Side-chain substitutions in an antibody Fv modelled against a Nitrosopumilaceae lyase

The target was a lyase from the archaeal family Nitrosopumilaceae, possibly a single domain of the full protein. The site addressed by the antibody fragment was a surface of strands and adjoining loops, bearing aromatic, aliphatic and polar side chains. All structures and outcomes described here were predicted by computation, and none was tested experimentally.

Target sequence: MNGFLFLISLLVLSTGIAYAQPLDQIHSQITSNDDISAVIQLDWNYDELVKKYEIGCVSCIPNTSYFSTETSFNLKNVTAFPNSSYAMLYIIAYDSNDEIIDAKQILVDIKS

Starting Fv: VH: EVKLQESGPSLVKPSQTLSLTCSVTGDSITNDLWSWIRQFPGNRLEYMGFVIDEGDAHYNPSLKSRISITRDTSKNQYYLDLNSVTTEDTAVYYCANLNLEYWGQGTTVTVSS VL: DIELTQSPATLSVTPGNSVSISCRASQSIANSRGSRFFFWYQQKSHESPRLLIKYTSLRESGIPSRFSGSGSGTDFTLSINSVETEDLAVYFCQQLNGFLITFGGGTKLEIK

Backbone model:
Amino acid sequence: MNGFLFLISLLVLSTGIAYAQPLDQIHSQITSNDDISAVIQLDWNYDELVKKYEIGCVSCIPNTSYFSTETSFNLKNVTAFPNSSYAMLYIIAYDSNDEIIDAKQILVDIKS
Amino acid sequence: EVKLQESGPSLVKPSQTLSLTCSVTGDSITNDLWSWIRQFPGNRLEYMGFVIDEGDAHYNPSLKSRISITRDTSKNQYYLDLNSVTTEDTAVYYCANLNLEYWGQGTTVTVSS
Amino acid sequence: DIELTQSPATLSVTPGNSVSISCRASQSIANSRGSRFFFWYQQKSHESPRLLIKYTSLRESGIPSRFSGSGSGTDFTLSINSVETEDLAVYFCQQLNGFLITFGGGTKLEIK
Repeated sequence: MNGFLFLISLLVLSTGIAYAQPLDQIHSQITSNDDISAVIQLDWNYDELVKKYEIGCVSCIPNTSYFSTETSFNLKNVTAFPNSSYAMLYIIAYDSNDEIIDAKQILVDIKS
Repeated sequence: EVKLQESGPSLVKPSQTLSLTCSVTGDSITNDLWSWIRQFPGNRLEYMGFVIDEGDAHYNPSLKSRISITRDTSKNQYYLDLNSVTTEDTAVYYCANLNLEYWGQGTTVTVSS
Repeated sequence: DIELTQSPATLSVTPGNSVSISCRASQSIANSRGSRFFFWYQQKSHESPRLLIKYTSLRESGIPSRFSGSGSGTDFTLSINSVETEDLAVYFCQQLNGFLITFGGGTKLEIK
């Protein structure tokens, strides 16, 4: 029993040490806002596997997006969902083969 | 990790209000957006809406006059109220987060006299 | 509103063979920069749906590599390379356009 449990623990530990994903830590900050829209500063960690990022706004109409090779982006004209104080943003990470390797959505309350 | 569980009546009479509760464990409901989906006999899925906070929700236009989705952060629960039900509202009802990554087990609701 | 049409409605396959499931949108599902808000789900009998593929081609954590997604514009595909007996299920596509979520009608995968 102990030997079996020990082997299972080693396998779980080795598979449980996950490689950090490119977009595991995203920080957002509202740098200005009014009753209509906001400007959001986004920052995340560098990852050597990422060639470029796509940044956009799910809640905005029209949906627009931008490409960047930087790990920060100043997203302007962010609007909330209709009848809501919340906006939803997204970041998609692409590798050197233009394949998606990570993606995250970020909920921001733009009407404090 | 995050787990969702639906609860409520399995039988509702026509013209009454269907009321369901989703209990969320493993995370605070303030850390995500939370939705209701239903699945009709014959497998068709319908997205019903999501709750944003205590005062805000977004609804499928086909249901807007009949639906209310609310939450209670102190209980870590959110709720579905569907008014004026008919036999066409017979379905399996699921709770899920907005991105449909975490689903409850579903609860079957039959609307019948 | 965007309608999603899945085809075929039913597939019957011998284990080890590969299959493709098609989902066609009534309108193009892309922002101006080419990102895709398109998702695939697996539902086994008496279970809730399980997310397989997000953002057209990004496999959800824990999903076997034999599942892959692709597509652009109005045409999206779920591919299962070397089908296994546990893949018996109904498969659904799903799109997100702003705040509107719609599902395809489903494709039943049967094992010969």

Heavy- and light-chain residues carry the prefixes H: and L:, and target residues have none. Numbering is sequential along each chain and follows no antibody scheme.

In the starting model, the heavy chain rested on Y86, M88 and L107 and formed a hydrogen bond to Q105. The light chain met S65, F67, F81, P82, Y90 and the stretch from I100 to A103. Each step was made on, and compared with, the best design up to that point, termed the working design.

When it came to H:I52->L with L:G98->A, predicted binding stayed about where it was. In CDR-H2, leucine preserved the contact of isoleucine with Y86 and also reached L107. In CDR-L3, alanine grazed V58 and F81 as glycine had, but no longer N63. These conservative substitutions were not retained.

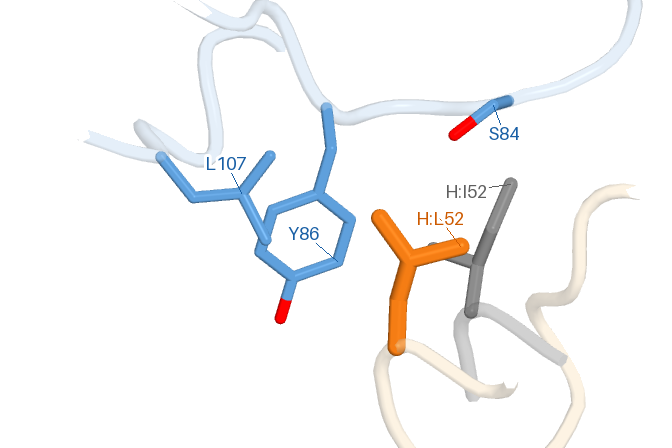
H:I52->L beside S84, Y86 and L107, with the old side chain in gray, the new one in orange and target residues in blue. Here and below, any dashes link polar atoms that lie close in one sampled model; some don't hold up in repeat predictions, and the text doesn't count them.

In silico, L:Y55->T lowered the expected affinity. The CDR-L2 tyrosine had lain against A103, and a short, branched threonine plausibly could not span the same gap. The variant could not be placed reliably on the target, however, so this explanation remained tentative. Tyrosine was kept.

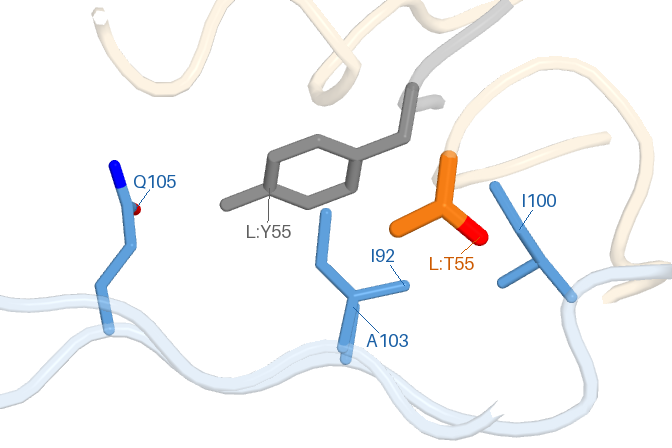
L:Y55->T with I92, I100, A103 and Q105.

For H:H58->Q, the computed verdict on binding was favorable. The CDR-H2 histidine had made no consistent contact, whereas glutamine lay against F81 and hydrogen-bonded to the backbone of P82. Its flexible, amide-tipped side chain appeared well suited to reaching an exposed carbonyl beside an aromatic ring. H:D56 also settled against S84 and Y86, and L:R36 against E54. This variant became the working design.

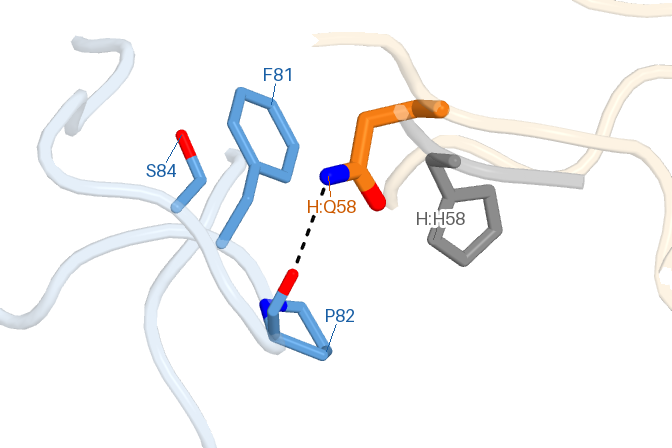
H:H58->Q with F81, P82 and S84.

With L:N31->G and L:F99->A together, binding was predicted to improve. Position 31, in CDR-L1, had no lasting contact in either form, and in CDR-L3 alanine still met F81 as phenylalanine had. A large ring was evidently dispensable there, but the contacts did not explain the gain, and neither substitution could be credited alone. Both were carried forward.

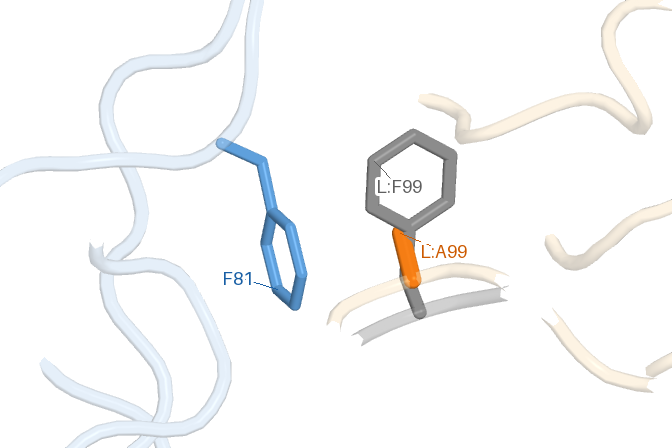
L:F99->A with F81.

The substitution H:I52->F was expected to weaken binding. Phenylalanine kept the contact with Y86 and extended to S84 and L107, while L:L58 gained contact with D102. However, H:D56 no longer rested on S84, suggesting that the ring crowded a neighbor in its own loop. Isoleucine remained in place.

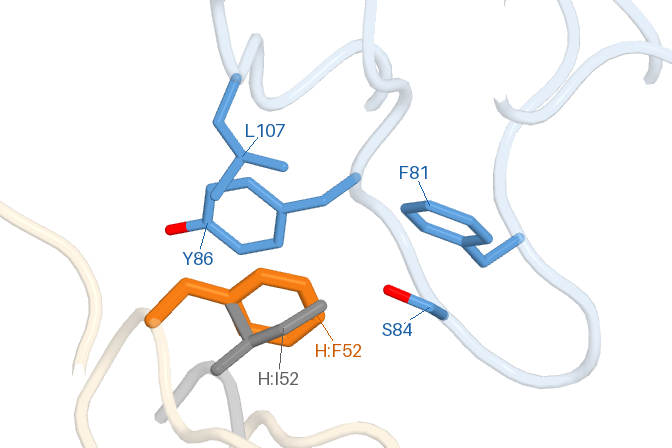
H:I52->F among F81, S84, Y86 and L107.

Turning to H:D32->W with L:F37->Y, the modelled outcome was strongly unfavorable. Neither aspartate nor tryptophan at the CDR-H1 position engaged the target consistently, and the CDR-L1 tyrosine sat on Y90 just as phenylalanine had. The contacts thus left the loss unexplained. Either the bulky indole or the added hydroxyl might have been poorly accommodated, and both were discarded.

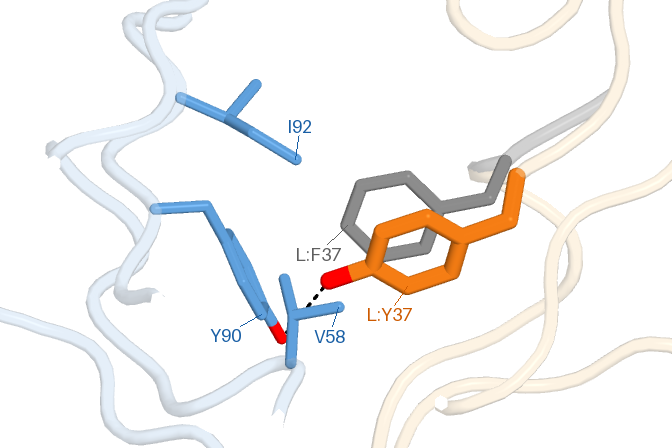
L:F37->Y with V58, Y90 and I92.

When H:N99->Y, L:L58->Y, L:S61->R and L:G98->E were combined, predicted binding became much worse. In CDR-H3, tyrosine replaced a hydrogen bond to Q105 with simple packing, and the CDR-L2 tyrosine touched I100 but not I101, where leucine had covered both. The new arginine only brushed Q21, and the glutamate lay on I61, whereas glycine had skimmed V58 and N63. The Fv shifted, and L:R36 left I92 and Y94. Enlarging so many side chains may have spoiled the fit, although no single cause was isolated. The set was rejected.

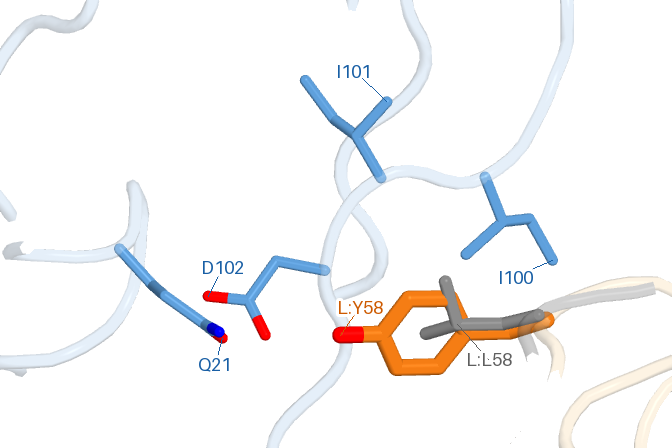
L:L58->Y with Q21, I100, I101 and D102.

In the model, H:D56->N reduced affinity. The CDR-H2 aspartate had hydrogen-bonded to S84 and the backbone of S85 while lying against S84 and Y86. Asparagine, despite its similar size, retained only the packing on S84. This loop seemed to require a carboxylate, whose oxygens can both accept hydrogen bonds, and aspartate was kept.

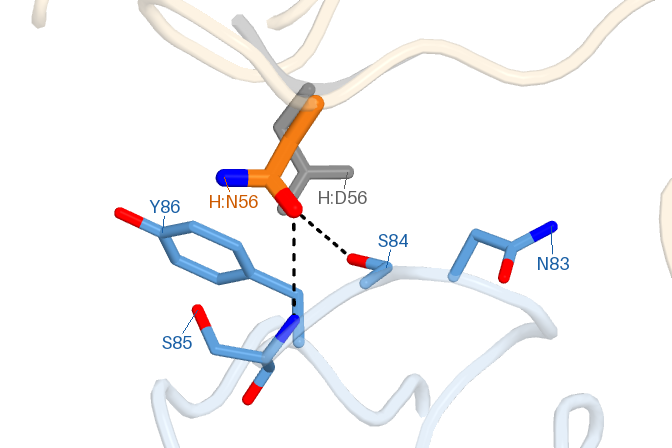
H:D56->N with N83, S84, S85 and Y86.

For H:D56->M, the predicted effect on binding was markedly unfavorable. Methionine reproduced none of the aspartate's hydrogen bonds and lay on N83 instead. As the Fv moved, H:D53 lost its hydrogen bond and packing with Y86, and H:Q58 left F81. New contacts of H:I52 with S84 and L:Y55 with Q105 did not compensate. The aspartate, which was again retained, probably anchored much of CDR-H2.

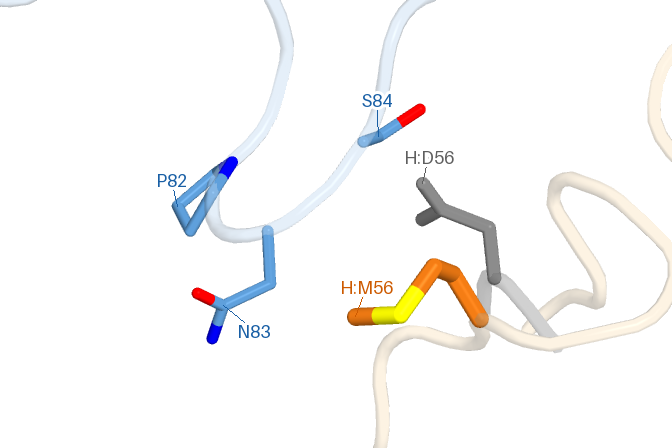
H:D56->M near P82, N83 and S84, with the old binder superposed on the new pose.

As for L:R33->S, computed binding was essentially unchanged. In the working design this CDR-L1 arginine only skirted E54 and S65, whereas serine lay against Y90 and hydrogen-bonded to it. The long cationic side chain therefore seemed unnecessary, but the new bond brought no net benefit, and serine was not adopted.

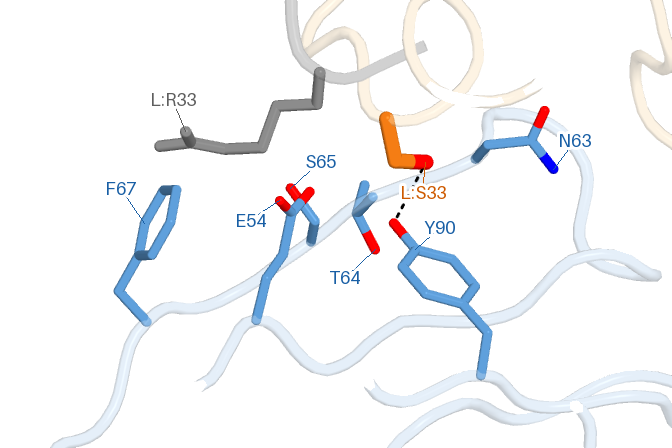
L:R33->S with E54, N63, S65 and Y90.

In silico, L:L96->Q raised the expected affinity substantially. The CDR-L3 leucine had scarcely reached Q105, and glutamine formed a hydrogen bond with it. L:Y55 also bonded to Q105 and L:L58 regained D102, while H:N99 gave up its own bond to Q105. Pairing amide with amide apparently served this polar strand residue better than a nearby hydrocarbon had. The variant became the working design.

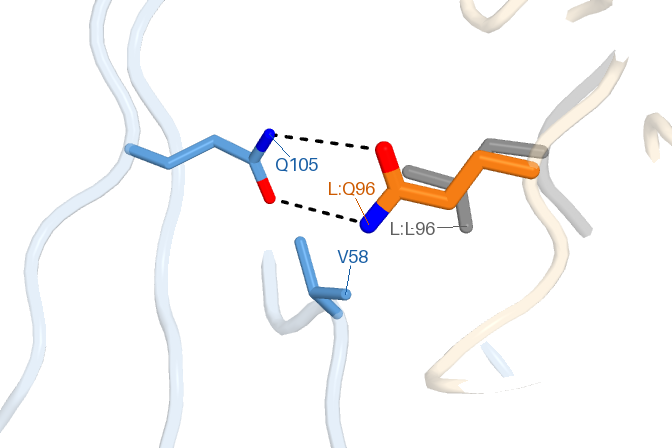
L:L96->Q with V58 and Q105.

At the adjacent position, L:N97->D received a neutral prediction. Asparagine had made only glancing contact with N63, and aspartate hydrogen-bonded to it. The cost of stripping water from a charged group may have offset the bond, and asparagine stayed.

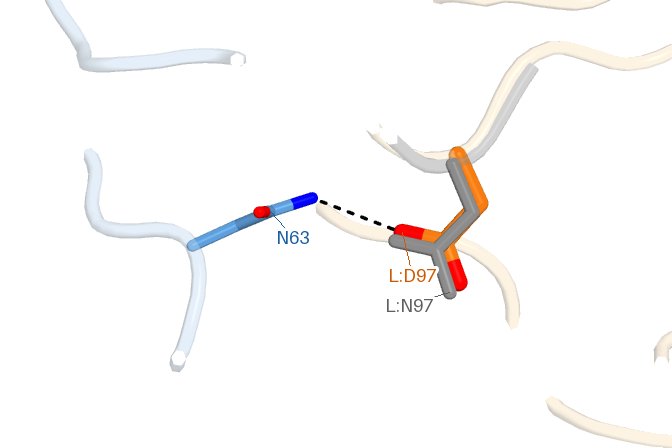
L:N97->D with N63.

When H:L33->V, H:F50->P, L:S32->G and L:Q96->L were made together, predicted binding fell sharply. Valine still met L107, but proline lost the aromatic contact with F81, glycine lost a backbone hydrogen bond to N63, and leucine merely brushed M88 and Q105 where glutamine had bonded to Q105. The Fv shifted, drawing H:I52 off Y86 and L107 and H:D53 off Y86, and bringing L:K54 near the like-charged K104. Undoing the glutamine probably contributed, given its earlier effect alone, but the other shares could not be separated. None was kept.

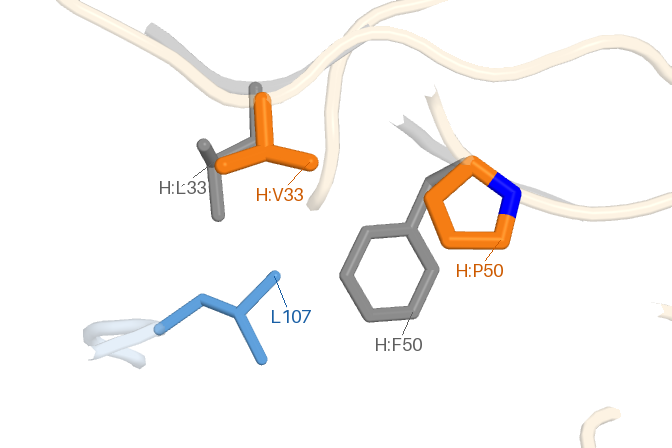
H:L33->V and H:F50->P with L107, the old binder superposed on the new pose.

The combination of H:T30->S, H:L98->Q, H:E101->D and L:R33->P was not expected to alter affinity appreciably. Heavy positions 30 and 101 had no stable target contact before or after. In CDR-H3, glutamine held M88 more loosely than leucine had, while proline preserved the contacts that arginine by then made with N63 and Y90. The working design was left as it stood.

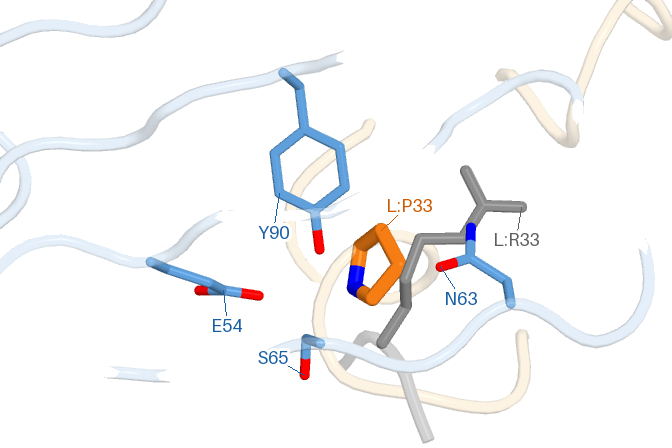
L:R33->P with E54, N63, S65 and Y90, the old binder superposed on the new pose.

For H:D32->G, H:L98->Q, L:R33->P and L:F38->L, the modelled verdict was favorable. Here glutamine kept leucine's packing on M88 and added a hydrogen bond to the backbone of Q105. Glycine came just within reach of L107, which aspartate had not engaged, proline gave up arginine's contacts with N63 and Y90, and light position 38 remained out of contact. H:L33 gained M88, and H:I52 gained F81. Because the glutamine and proline had also appeared in the preceding neutral set, the gain seemed to depend on their context, perhaps on the two smaller side chains letting the loops settle. All four were carried forward.

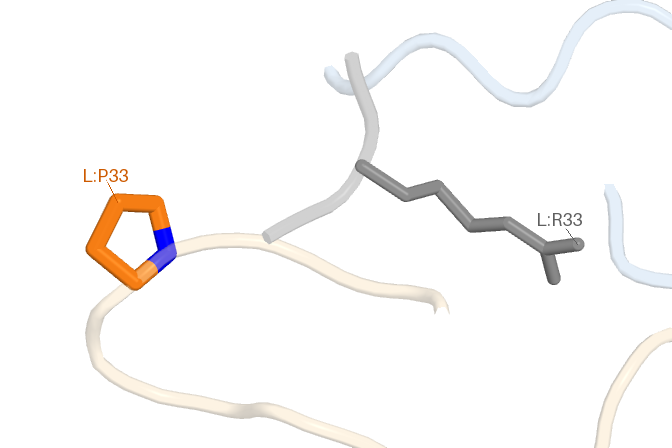
L:R33->P, with the old binder superposed on the new pose and no target residue near enough to be drawn.

With H:G32->E, predicted binding remained much the same. Glutamate, like glycine, only grazed L107. The position thus tolerated a longer, acidic side chain, which argued against removal of charge as the source of the preceding gain. Glycine was retained.

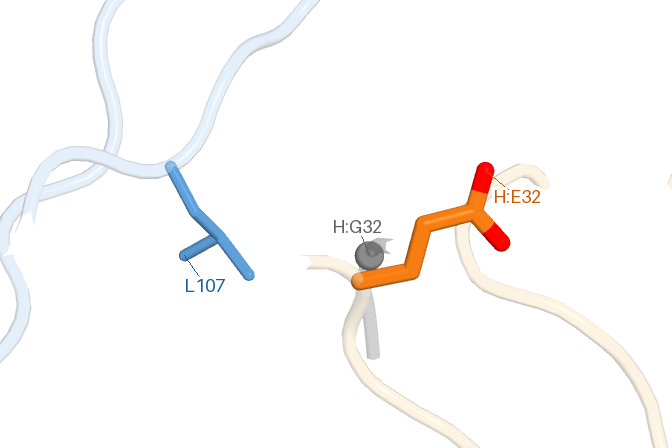
H:G32->E with L107.

In the model, H:L33->E with H:I52->L lowered affinity. Glutamate hardly touched M88 and L107, against which the CDR-H1 leucine had packed, and leucine at 52 kept Y86 and L107 but lost F81. H:Q98 lost its contacts with M88 and Q105, and H:D53 approached the like-charged D109, although H:D56 gained a hydrogen bond to S85. Since H:I52->L had been tolerated in an earlier pairing, a charge on this hydrophobic patch was the likelier cause. Neither substitution was kept.

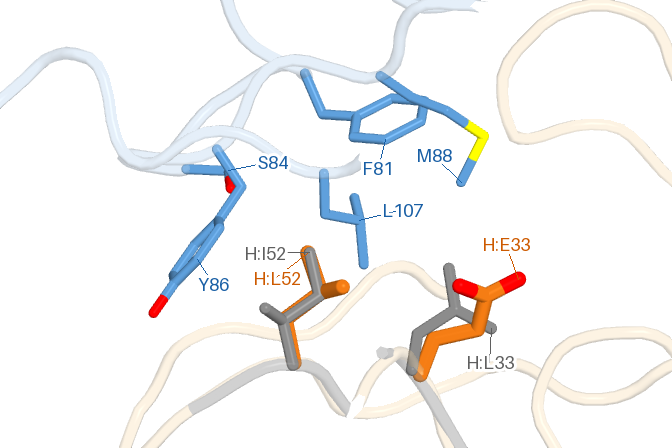
H:L33->E and H:I52->L with F81, Y86, M88 and L107.

For L:S32->W, the computed effect on binding was neutral. The CDR-L1 serine had hydrogen-bonded to E54 and S65, whereas tryptophan lay against Y90. Polar bonding and aromatic packing appeared to be of roughly equal value here, and serine remained.

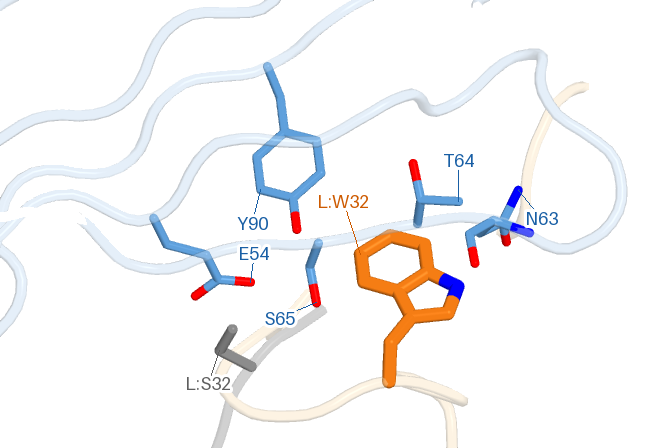
L:S32->W with E54, S65 and Y90, the old binder superposed on the new pose.

The best design overall carried H:D32->G, H:H58->Q, H:L98->Q, L:N31->G, L:R33->P, L:F38->L, L:L96->Q and L:F99->A. It was predicted to bind far better than the starting Fv, and its interface was modelled with confidence.

Final Fv: VH: EVKLQESGPSLVKPSQTLSLTCSVTGDSITNGLWSWIRQFPGNRLEYMGFVIDEGDAQYNPSLKSRISITRDTSKNQYYLDLNSVTTEDTAVYYCANQNLEYWGQGTTVTVSS VL: DIELTQSPATLSVTPGNSVSISCRASQSIAGSPGSRFLFWYQQKSHESPRLLIKYTSLRESGIPSRFSGSGSGTDFTLSINSVETEDLAVYFCQQQNGALITFGGGTKLEIK

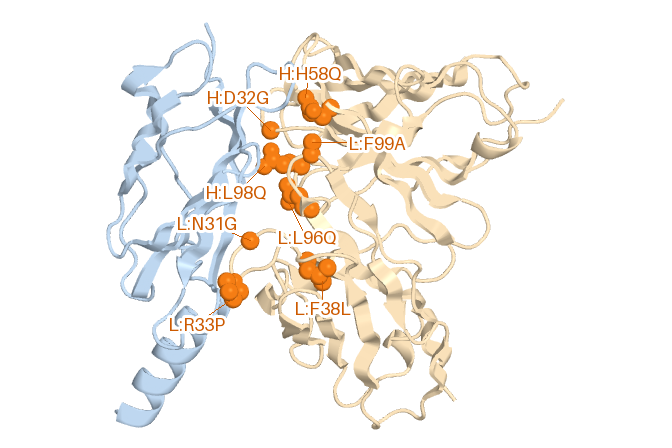
The final complex, with the target in pale blue, the binder in pale orange and side chains differing from the start as orange spheres.

Taken together, the predictions favored a hydrophobic center bordered by well-placed polar groups. Aliphatic H:L33 and H:I52 and aromatic H:F50 together covered F81, Y86, M88 and L107. On the light chain, L:F37 lay on V58 and Y90, L:L58 on I100 to D102, and L:Y55 on A103, while alanine sufficed at light position 99. The best-supported polar preferences were aspartate at H:D56 for the S84 and S85 loop, glutamine at H:Q58 for the P82 backbone, and glutamine at L:Q96 for Q105. H:D53 added a hydrogen bond to Y86, and L:Y55 and H:Q98 further engaged Q105.

The models disfavored replacing the H:D56 carboxylate, putting phenylalanine at H:I52 and shortening L:Y55. Less directly, they argued against a charge at H:L33 and against enlarging several interface residues at once. Light positions 32, 33 and 97 were permissive, and new contacts there offered no predicted advantage by themselves.